Mutating a minibinder against a winged helix DNA-binding protein

The target was a winged helix DNA-binding protein from Methanobrevibacter, or possibly one domain of it: MKDSEKIIIEFIKLSKNREKIFKALDGETLKPTDISKKTNIHSNNVSRILSQLREKGLVRLLNPETKRGRLYELTDYGKEILNLMKSQD

The starting design was an 88-residue minibinder: NNEVNEEKLSPFEREAVAEFRRLIREYMNSSEAEIRRRLSEYKRELKRRAKENGADWDDVKDLFFNVALAQGEPAGGFLLIYLRVFRQ

Modelled complex:
Amino acid sequence: MKDSEKIIIEFIKLSKNREKIFKALDGETLKPTDISKKTNIHSNNVSRILSQLREKGLVRLLNPETKRGRLYELTDYGKEILNLMKSQD
Amino acid sequence: NNEVNEEKLSPFEREAVAEFRRLIREYMNSSEAEIRRRLSEYKRELKRRAKENGADWDDVKDLFFNVALAQGEPAGGFLLIYLRVFRQ
């Protein structure tokens, strides 16, 4: 496993909420409210964490022009990182 | 230029970043074991201070992650040590 991959996995795990939100997107395309319900994390924290994950290229916003009903999913990079995390179990 | 905007930091955060940057500079002249020990001691003190200042610990950890990342390749070894110590 490359050092860059180790670093980004540790970034995800540095926050328990970030790890939960990242894993909640496994095979899913979700709105922030859906993620909030699924993880029991407040919506303002969900939005902040989604922004952090998007900044790292792990998550993409499918409809950036919309202020409501924004849809998020893992990028190809995000899927690769998630698979690496699963193999560490 | 680093991606951390110091003008938006609280007084506590600004002081903590200055302390953390000194540790990054000292890494180049220290053994890994010594830096790990110093980071462990610093983590305990900083966590206590963060609570006293009303700072969210996850936010402090992310701030430090971004500071270390902004240093680039020379600090890559330090970043991995930091993550190992502060993840705990």

Every structure and binding effect described here was predicted by computation rather than measured.

The first step, N66A, was predicted to match the starting design. N66, on the binder's third helix, had only grazed the target's K56, and alanine made no lasting contact with the target. There was apparently little to lose, and the starting design remained the running best.

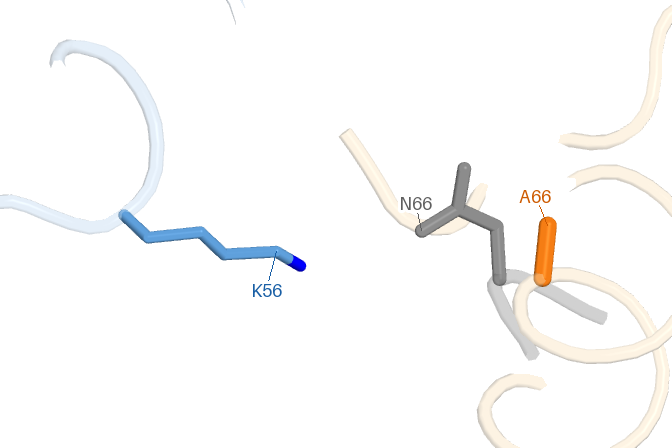
N66A beside the target's K56, with the old side chain in gray, the new one in orange and the target residue in blue. The close-ups each come from a single predicted structure, whose polar contacts are dashed; some don't hold up in repeat predictions, and the text doesn't count them.

When it came to E73P, modelled binding stayed about where it was. This binder position lay in a loop, where neither glutamate nor the more rigid proline steadily touched the target. The mutation was not kept.

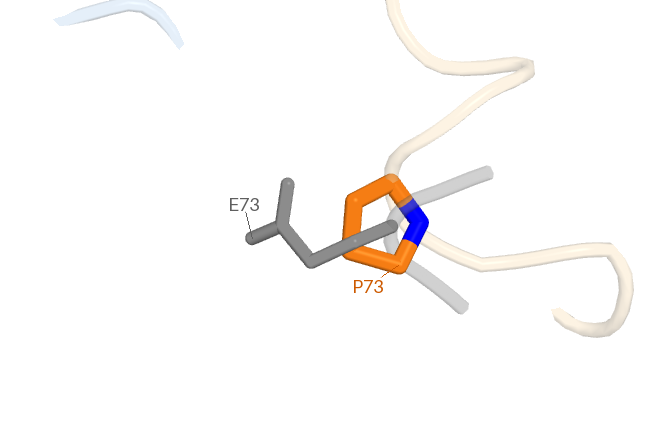
E73P, with no target residue close enough to be drawn.

Taken on its own, R87Y appeared to disfavor binding in the prediction. R87, on the binder's fourth helix, had rested against the target's E10 and formed a salt bridge with it, despite the nearby positive charge of the target's K13. Tyrosine cannot supply that pairing, which may explain the loss, but the variant could not be placed reliably, so its contacts were unknown. Arginine stayed.

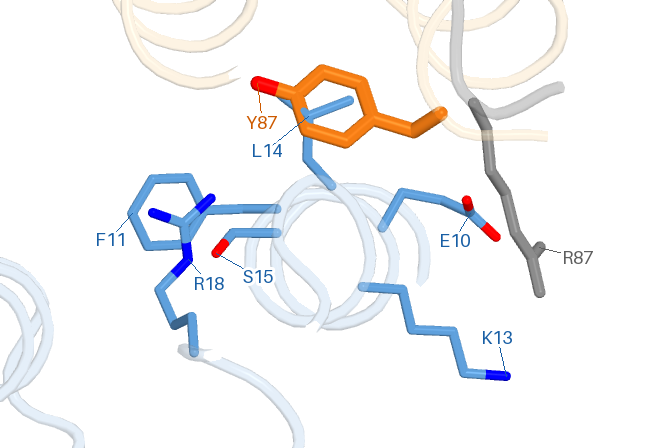
R87Y laid onto the earlier design's pose, with the target's E10, F11, K13, L14, S15 and R18.

What L80I produced was essentially unaltered predicted binding. On the fourth helix, leucine had leaned on the target's I7, while isoleucine only brushed it. The lighter contact seemed to cost little, but with no gain the binder kept L80.

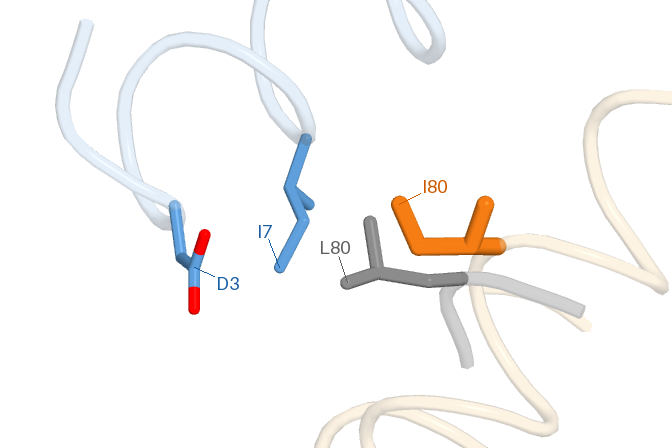
L80I with the target's D3 and I7.

Following L83A, predicted affinity increased greatly over the running best. The leucine, also on the fourth helix, had touched the target's I7, E10 and L14, whereas alanine reached only E10. Meanwhile, the binder's F65 and R87 both gained contact with the target's L14. Plausibly the leucine had been too bulky, and trimming it let its neighbors settle against the target helix. The L83A design became the running best and the basis for the next step.

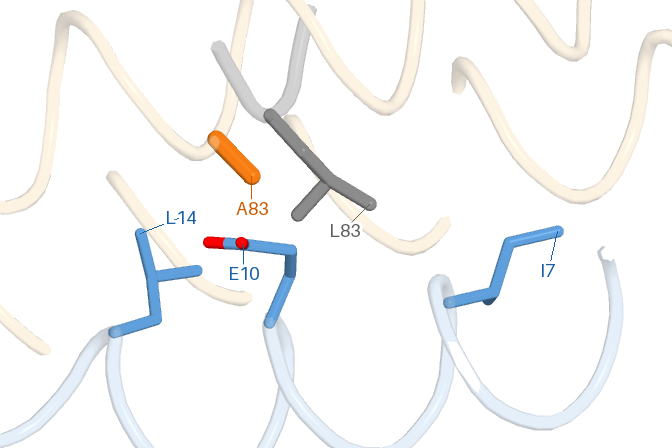
L83A with the target's I7, E10 and L14.

Set against that running best, D62V was predicted to underperform it by a wide margin. D62, on the binder's third helix, had formed a salt bridge with the target's R18. Valine had no charge to offer and only skimmed the target's F11, R18 and Q52. Elsewhere, the binder's D58 lost its packing against the target's S15, and a new hydrogen bond from binder N66 to target K56 evidently did not compensate. The mutation was dropped.

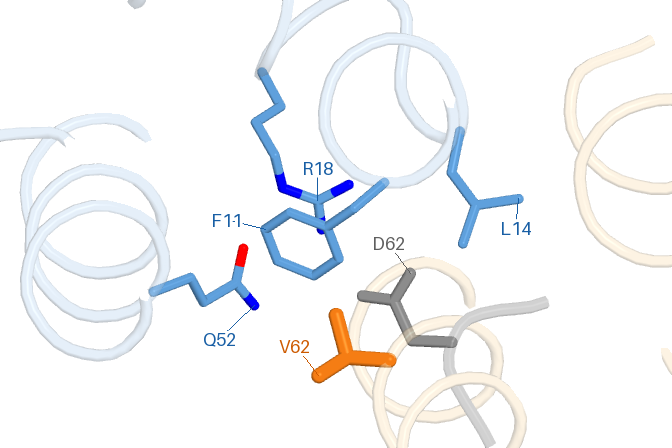
D62V with the target's F11, L14, R18 and Q52.

With D62A, computed binding got much worse. Like valine, alanine gave up the salt bridge and barely reached the target's F11, R18 and Q52. The binder's D56, D59 and N66 gained polar contacts with the target's R48, Q52 and K56, respectively, while its L80 slipped off the target's K6. Since a small side chain fared as poorly as a branched one, the missing carboxylate seemed a likelier cause than crowding. Aspartate stayed.

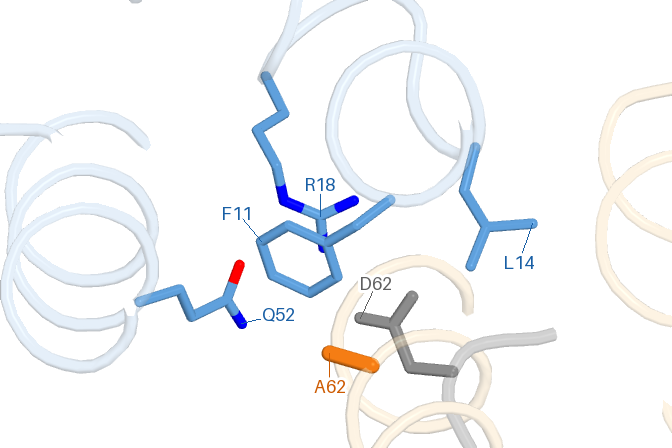
D62A with the target's F11, L14, R18 and Q52.

By itself, L69Q appeared neutral for predicted binding. Leucine at this third-helix position made only glancing contact with the target's I7 and K56, and glutamine did the same. That suggested a spot on the rim of the interface, tolerant of either a greasy or a polar side chain. The running best was unchanged.

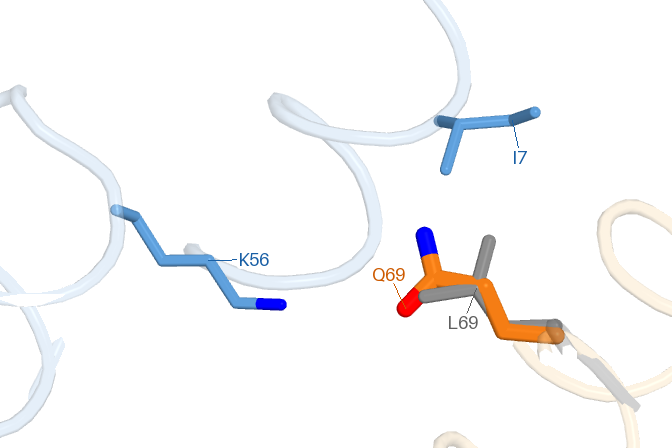
L69Q with the target's I7 and K56.

R87E produced weaker predicted binding. Glutamate lay against the target's K13 and L14, as arginine had, but the salt bridge to the target's E10 gave way to neighboring negative charges. The binder's R84 also lost its packing against E10. Together with the tyrosine result, this pointed to a preference for positive charge at position 87, and arginine was retained.

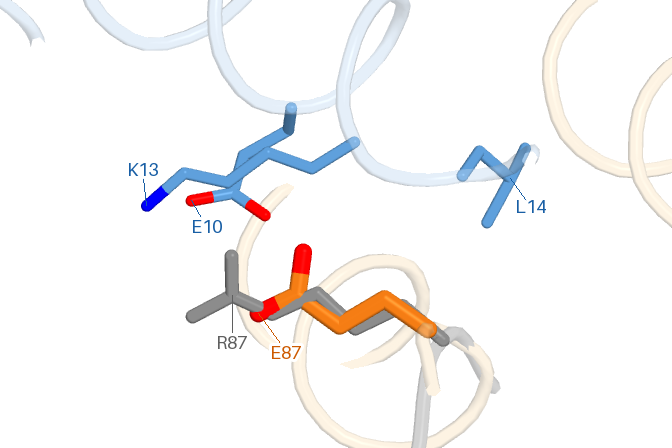
R87E with the target's E10, K13 and L14.

After L79W, predicted affinity was roughly maintained. Leucine on the fourth helix had contacted the target's I7, and the larger tryptophan spread across K6, I7 and E10. Next door, the binder's L80 traded the target's K6 for E10. Covering more of the target brought no clear benefit, and the mutation was left behind.

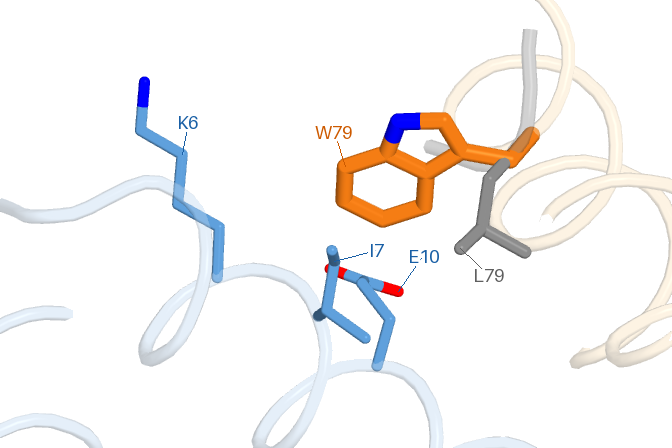
L79W with the target's K6, I7 and E10.

K61I was predicted to fall far short of the running best. K61, on the binder's third helix, had both packed against the target's L14 and donated a hydrogen bond to its backbone. Isoleucine preserved the packing, but its side chain could not make that bond, and the binder's D58 lost its hydrogen bond and packing with the target's S15. Lysine probably helped secure this whole polar patch, and it stayed.

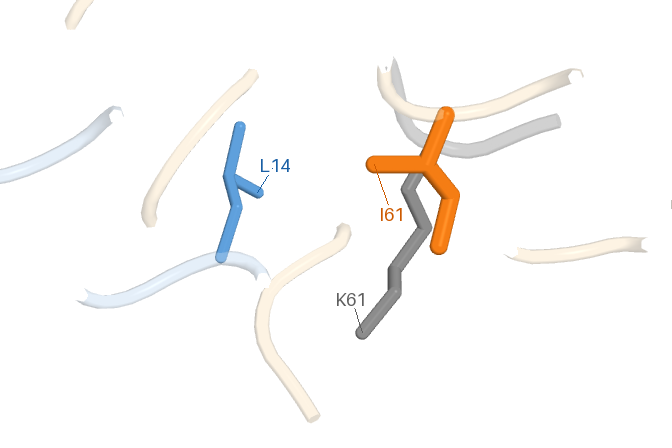
K61I with the target's L14.

As for F65E, modelled binding got far worse. From the third helix, the binder's F65 had covered a hydrophobic patch made of the target's I7, F11 and L14. The variant yielded no trustworthy pose, so the glutamate's contacts could not be read. A reasonable inference was that a charged group, which is costly to remove from water, suited that patch poorly. The mutation was discarded.

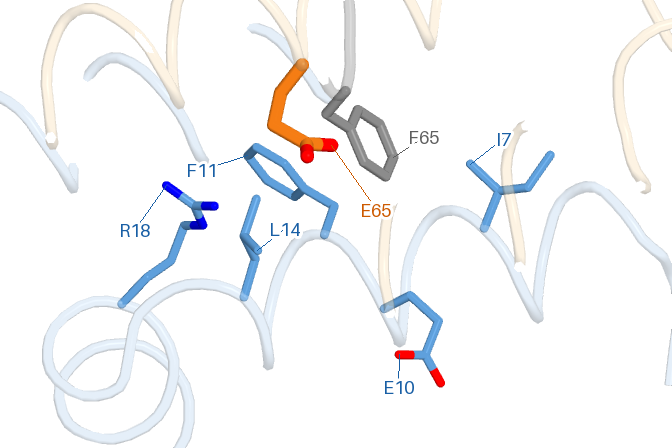
F65E with the target's I7, E10, F11, L14 and R18.

Taken alone, A83E appeared to strongly disfavor binding in the model. Alanine had sat against the target's E10, and glutamate touched both E10 and K13. The binder's L79, L80 and D58 lost packing with the target's I7, K6 and S15, respectively, although salt bridges appeared from binder D56 to target R48 and from binder R87 to target E19. As with leucine, extra bulk may have disturbed the fit, perhaps made worse by placing an acid beside E10. Alanine was kept.

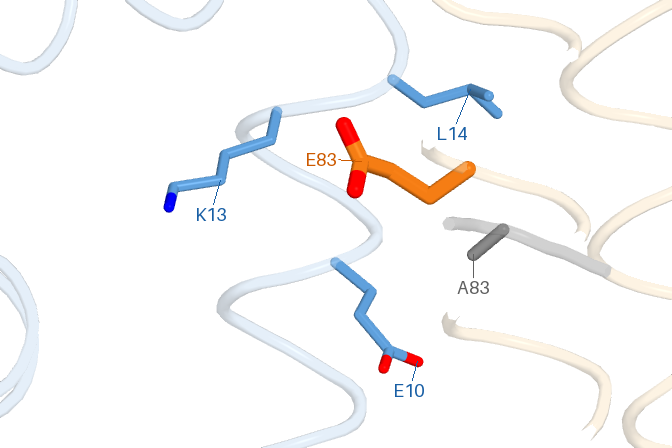
A83E with the target's E10, K13 and L14.

What F65L produced was much weaker predicted binding. Leucine still met the target's F11 and L14 but no longer reached I7, and the binder's R84 lost its packing against the target's E10. Being hydrophobic was apparently not enough, and the broad aromatic ring seemed necessary to span the patch. Phenylalanine remained.

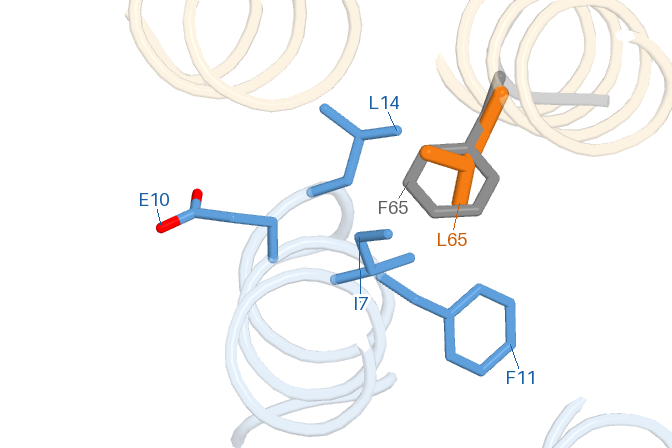
F65L with the target's I7, E10, F11 and L14.

Following D58N, computed affinity decreased relative to the running best. D58, on the binder's third helix, had nestled against S15 in a target loop and formed a hydrogen bond with it. Asparagine, similar in size but neutral, lost that bond and only brushed the target's L14 and S15. The charged carboxylate was probably the better hydrogen bond acceptor, and it was retained.

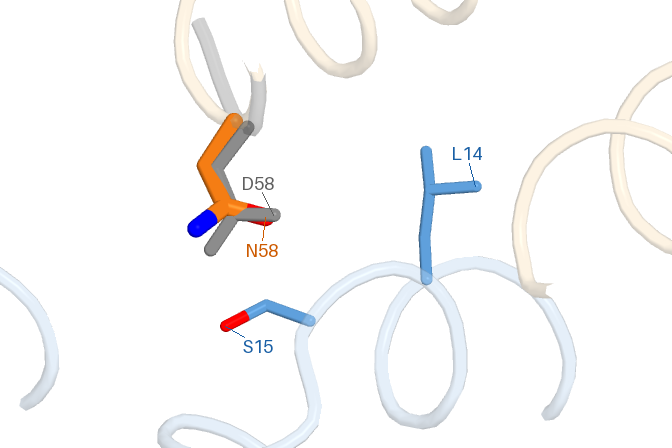
D58N with the target's L14 and S15.

F86S was predicted to trail the running best by a long way. At this fourth-helix position, phenylalanine and serine alike scarcely met the target's L14, so direct contact did not explain the drop. Elsewhere, binder D58 lost its hold on target S15 and binder R84 its packing on target E10, while binder N66 gained a hydrogen bond to target K56. The ring may have supported the binder's own shape, though that was only a guess. The mutation was dropped.

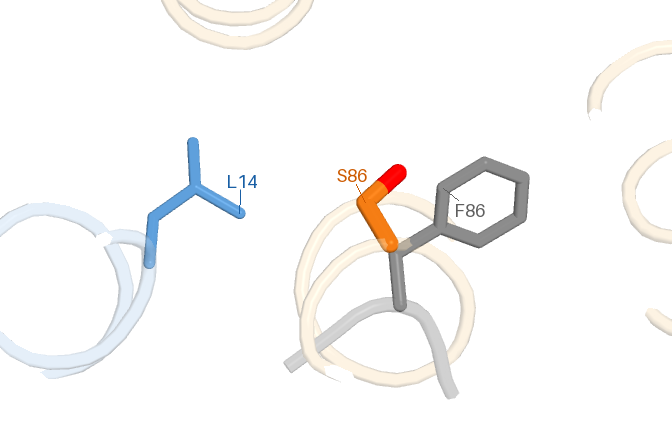
F86S with the target's L14.

When it came to D58T, predicted binding got much worse. Threonine made only faint contact with the target's S15 and, despite its hydroxyl group, did not reproduce aspartate's hydrogen bond. Both neutral replacements had now lost that bond, and threonine's shorter reach and branched shape, less comfortable in a helix, may have added to the cost. Aspartate stayed again.

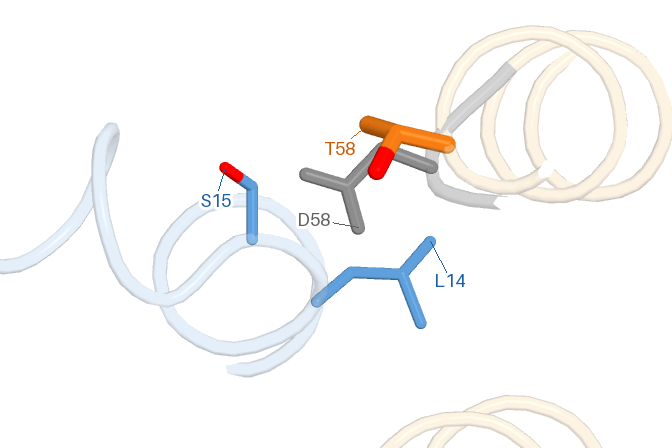
D58T with the target's L14 and S15.

On its own, L79I appeared to favor binding in the prediction. Isoleucine sat against the target's I7 just as leucine had, so the contacts did not account for the gain. Moving the side chain's branch point may simply have given a snugger fit. L79I joined L83A in the new running best.

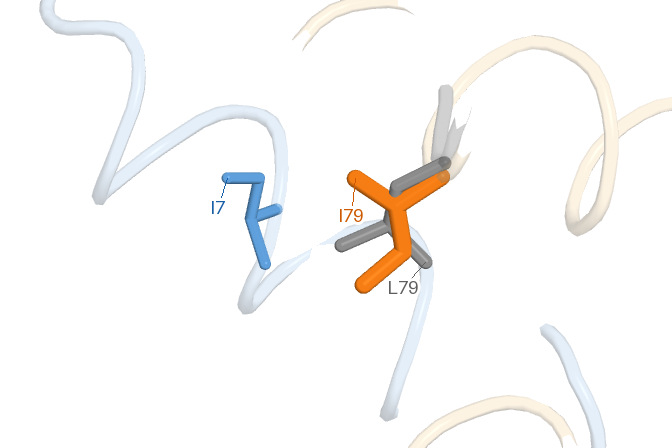
L79I with the target's I7.

D62Q produced weaker modelled binding than that running best. Glutamine rested against the target's F11 and formed a hydrogen bond with its R18, in place of aspartate's salt bridge. Keeping a polar link may explain why the loss was milder than with valine or alanine, although those were tried before L79I. A neutral amide still seemed an incomplete substitute for the charge, and the mutation was not kept.

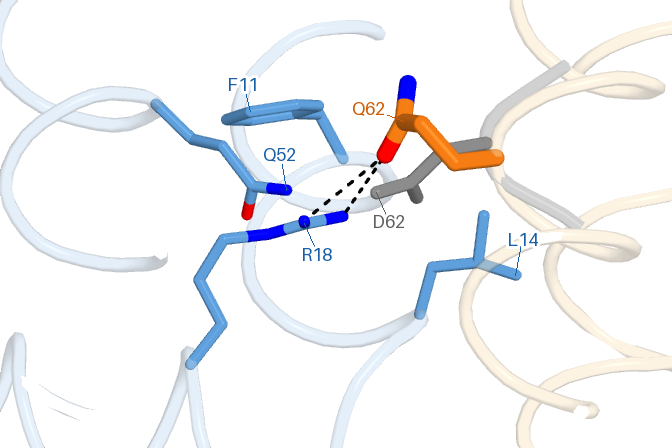
D62Q with the target's F11, L14, R18 and Q52.

The best design overall was L79I+L83A, with a confidently modelled interface and far better predicted binding than the start: NNEVNEEKLSPFEREAVAEFRRLIREYMNSSEAEIRRRLSEYKRELKRRAKENGADWDDVKDLFFNVALAQGEPAGGFILIYARVFRQ

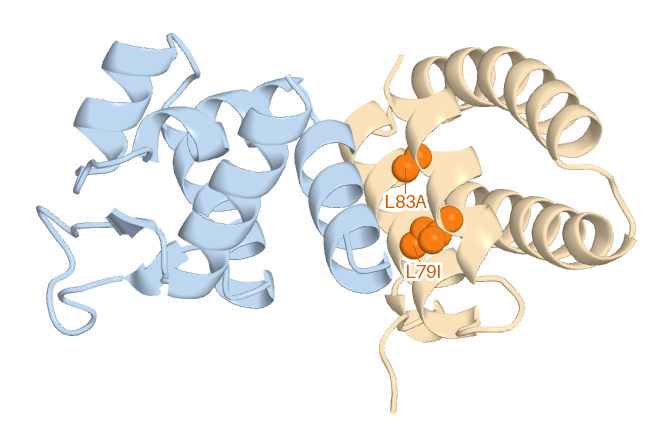
The final complex, with the target in pale blue, the binder in pale orange and the side chains changed by L79I+L83A as orange spheres.

For this target, the predictions favored a hydrophobic center with closely fitted side chains. Phenylalanine at binder position 65 spanned the target's I7, F11 and L14, isoleucine did best of the residues tried at 79, facing the target's I7, and a small alanine was preferred at 83, facing its E10. Phenylalanine at binder position 86 was also worth keeping, despite hardly meeting the target.

Around that center, the predictions favored specific polar partners: aspartate at 58 for the target's S15, lysine at 61 for the backbone of its L14, aspartate at 62 for its R18 and arginine at 87 for its E10. The binder's D59 and R84 also formed salt bridges in the final model, with the target's R48 and E10 respectively, but neither was mutated.

The changes to avoid, by these predictions, were removing the charge at binder positions 58, 61, 62 or 87, reversing it at 87, giving up the rings at 65 or 86, and putting a long side chain at 83. The mutations tried at 66, 69, 73 and 80 made little computed difference, and neither did the wider reach of tryptophan at 79.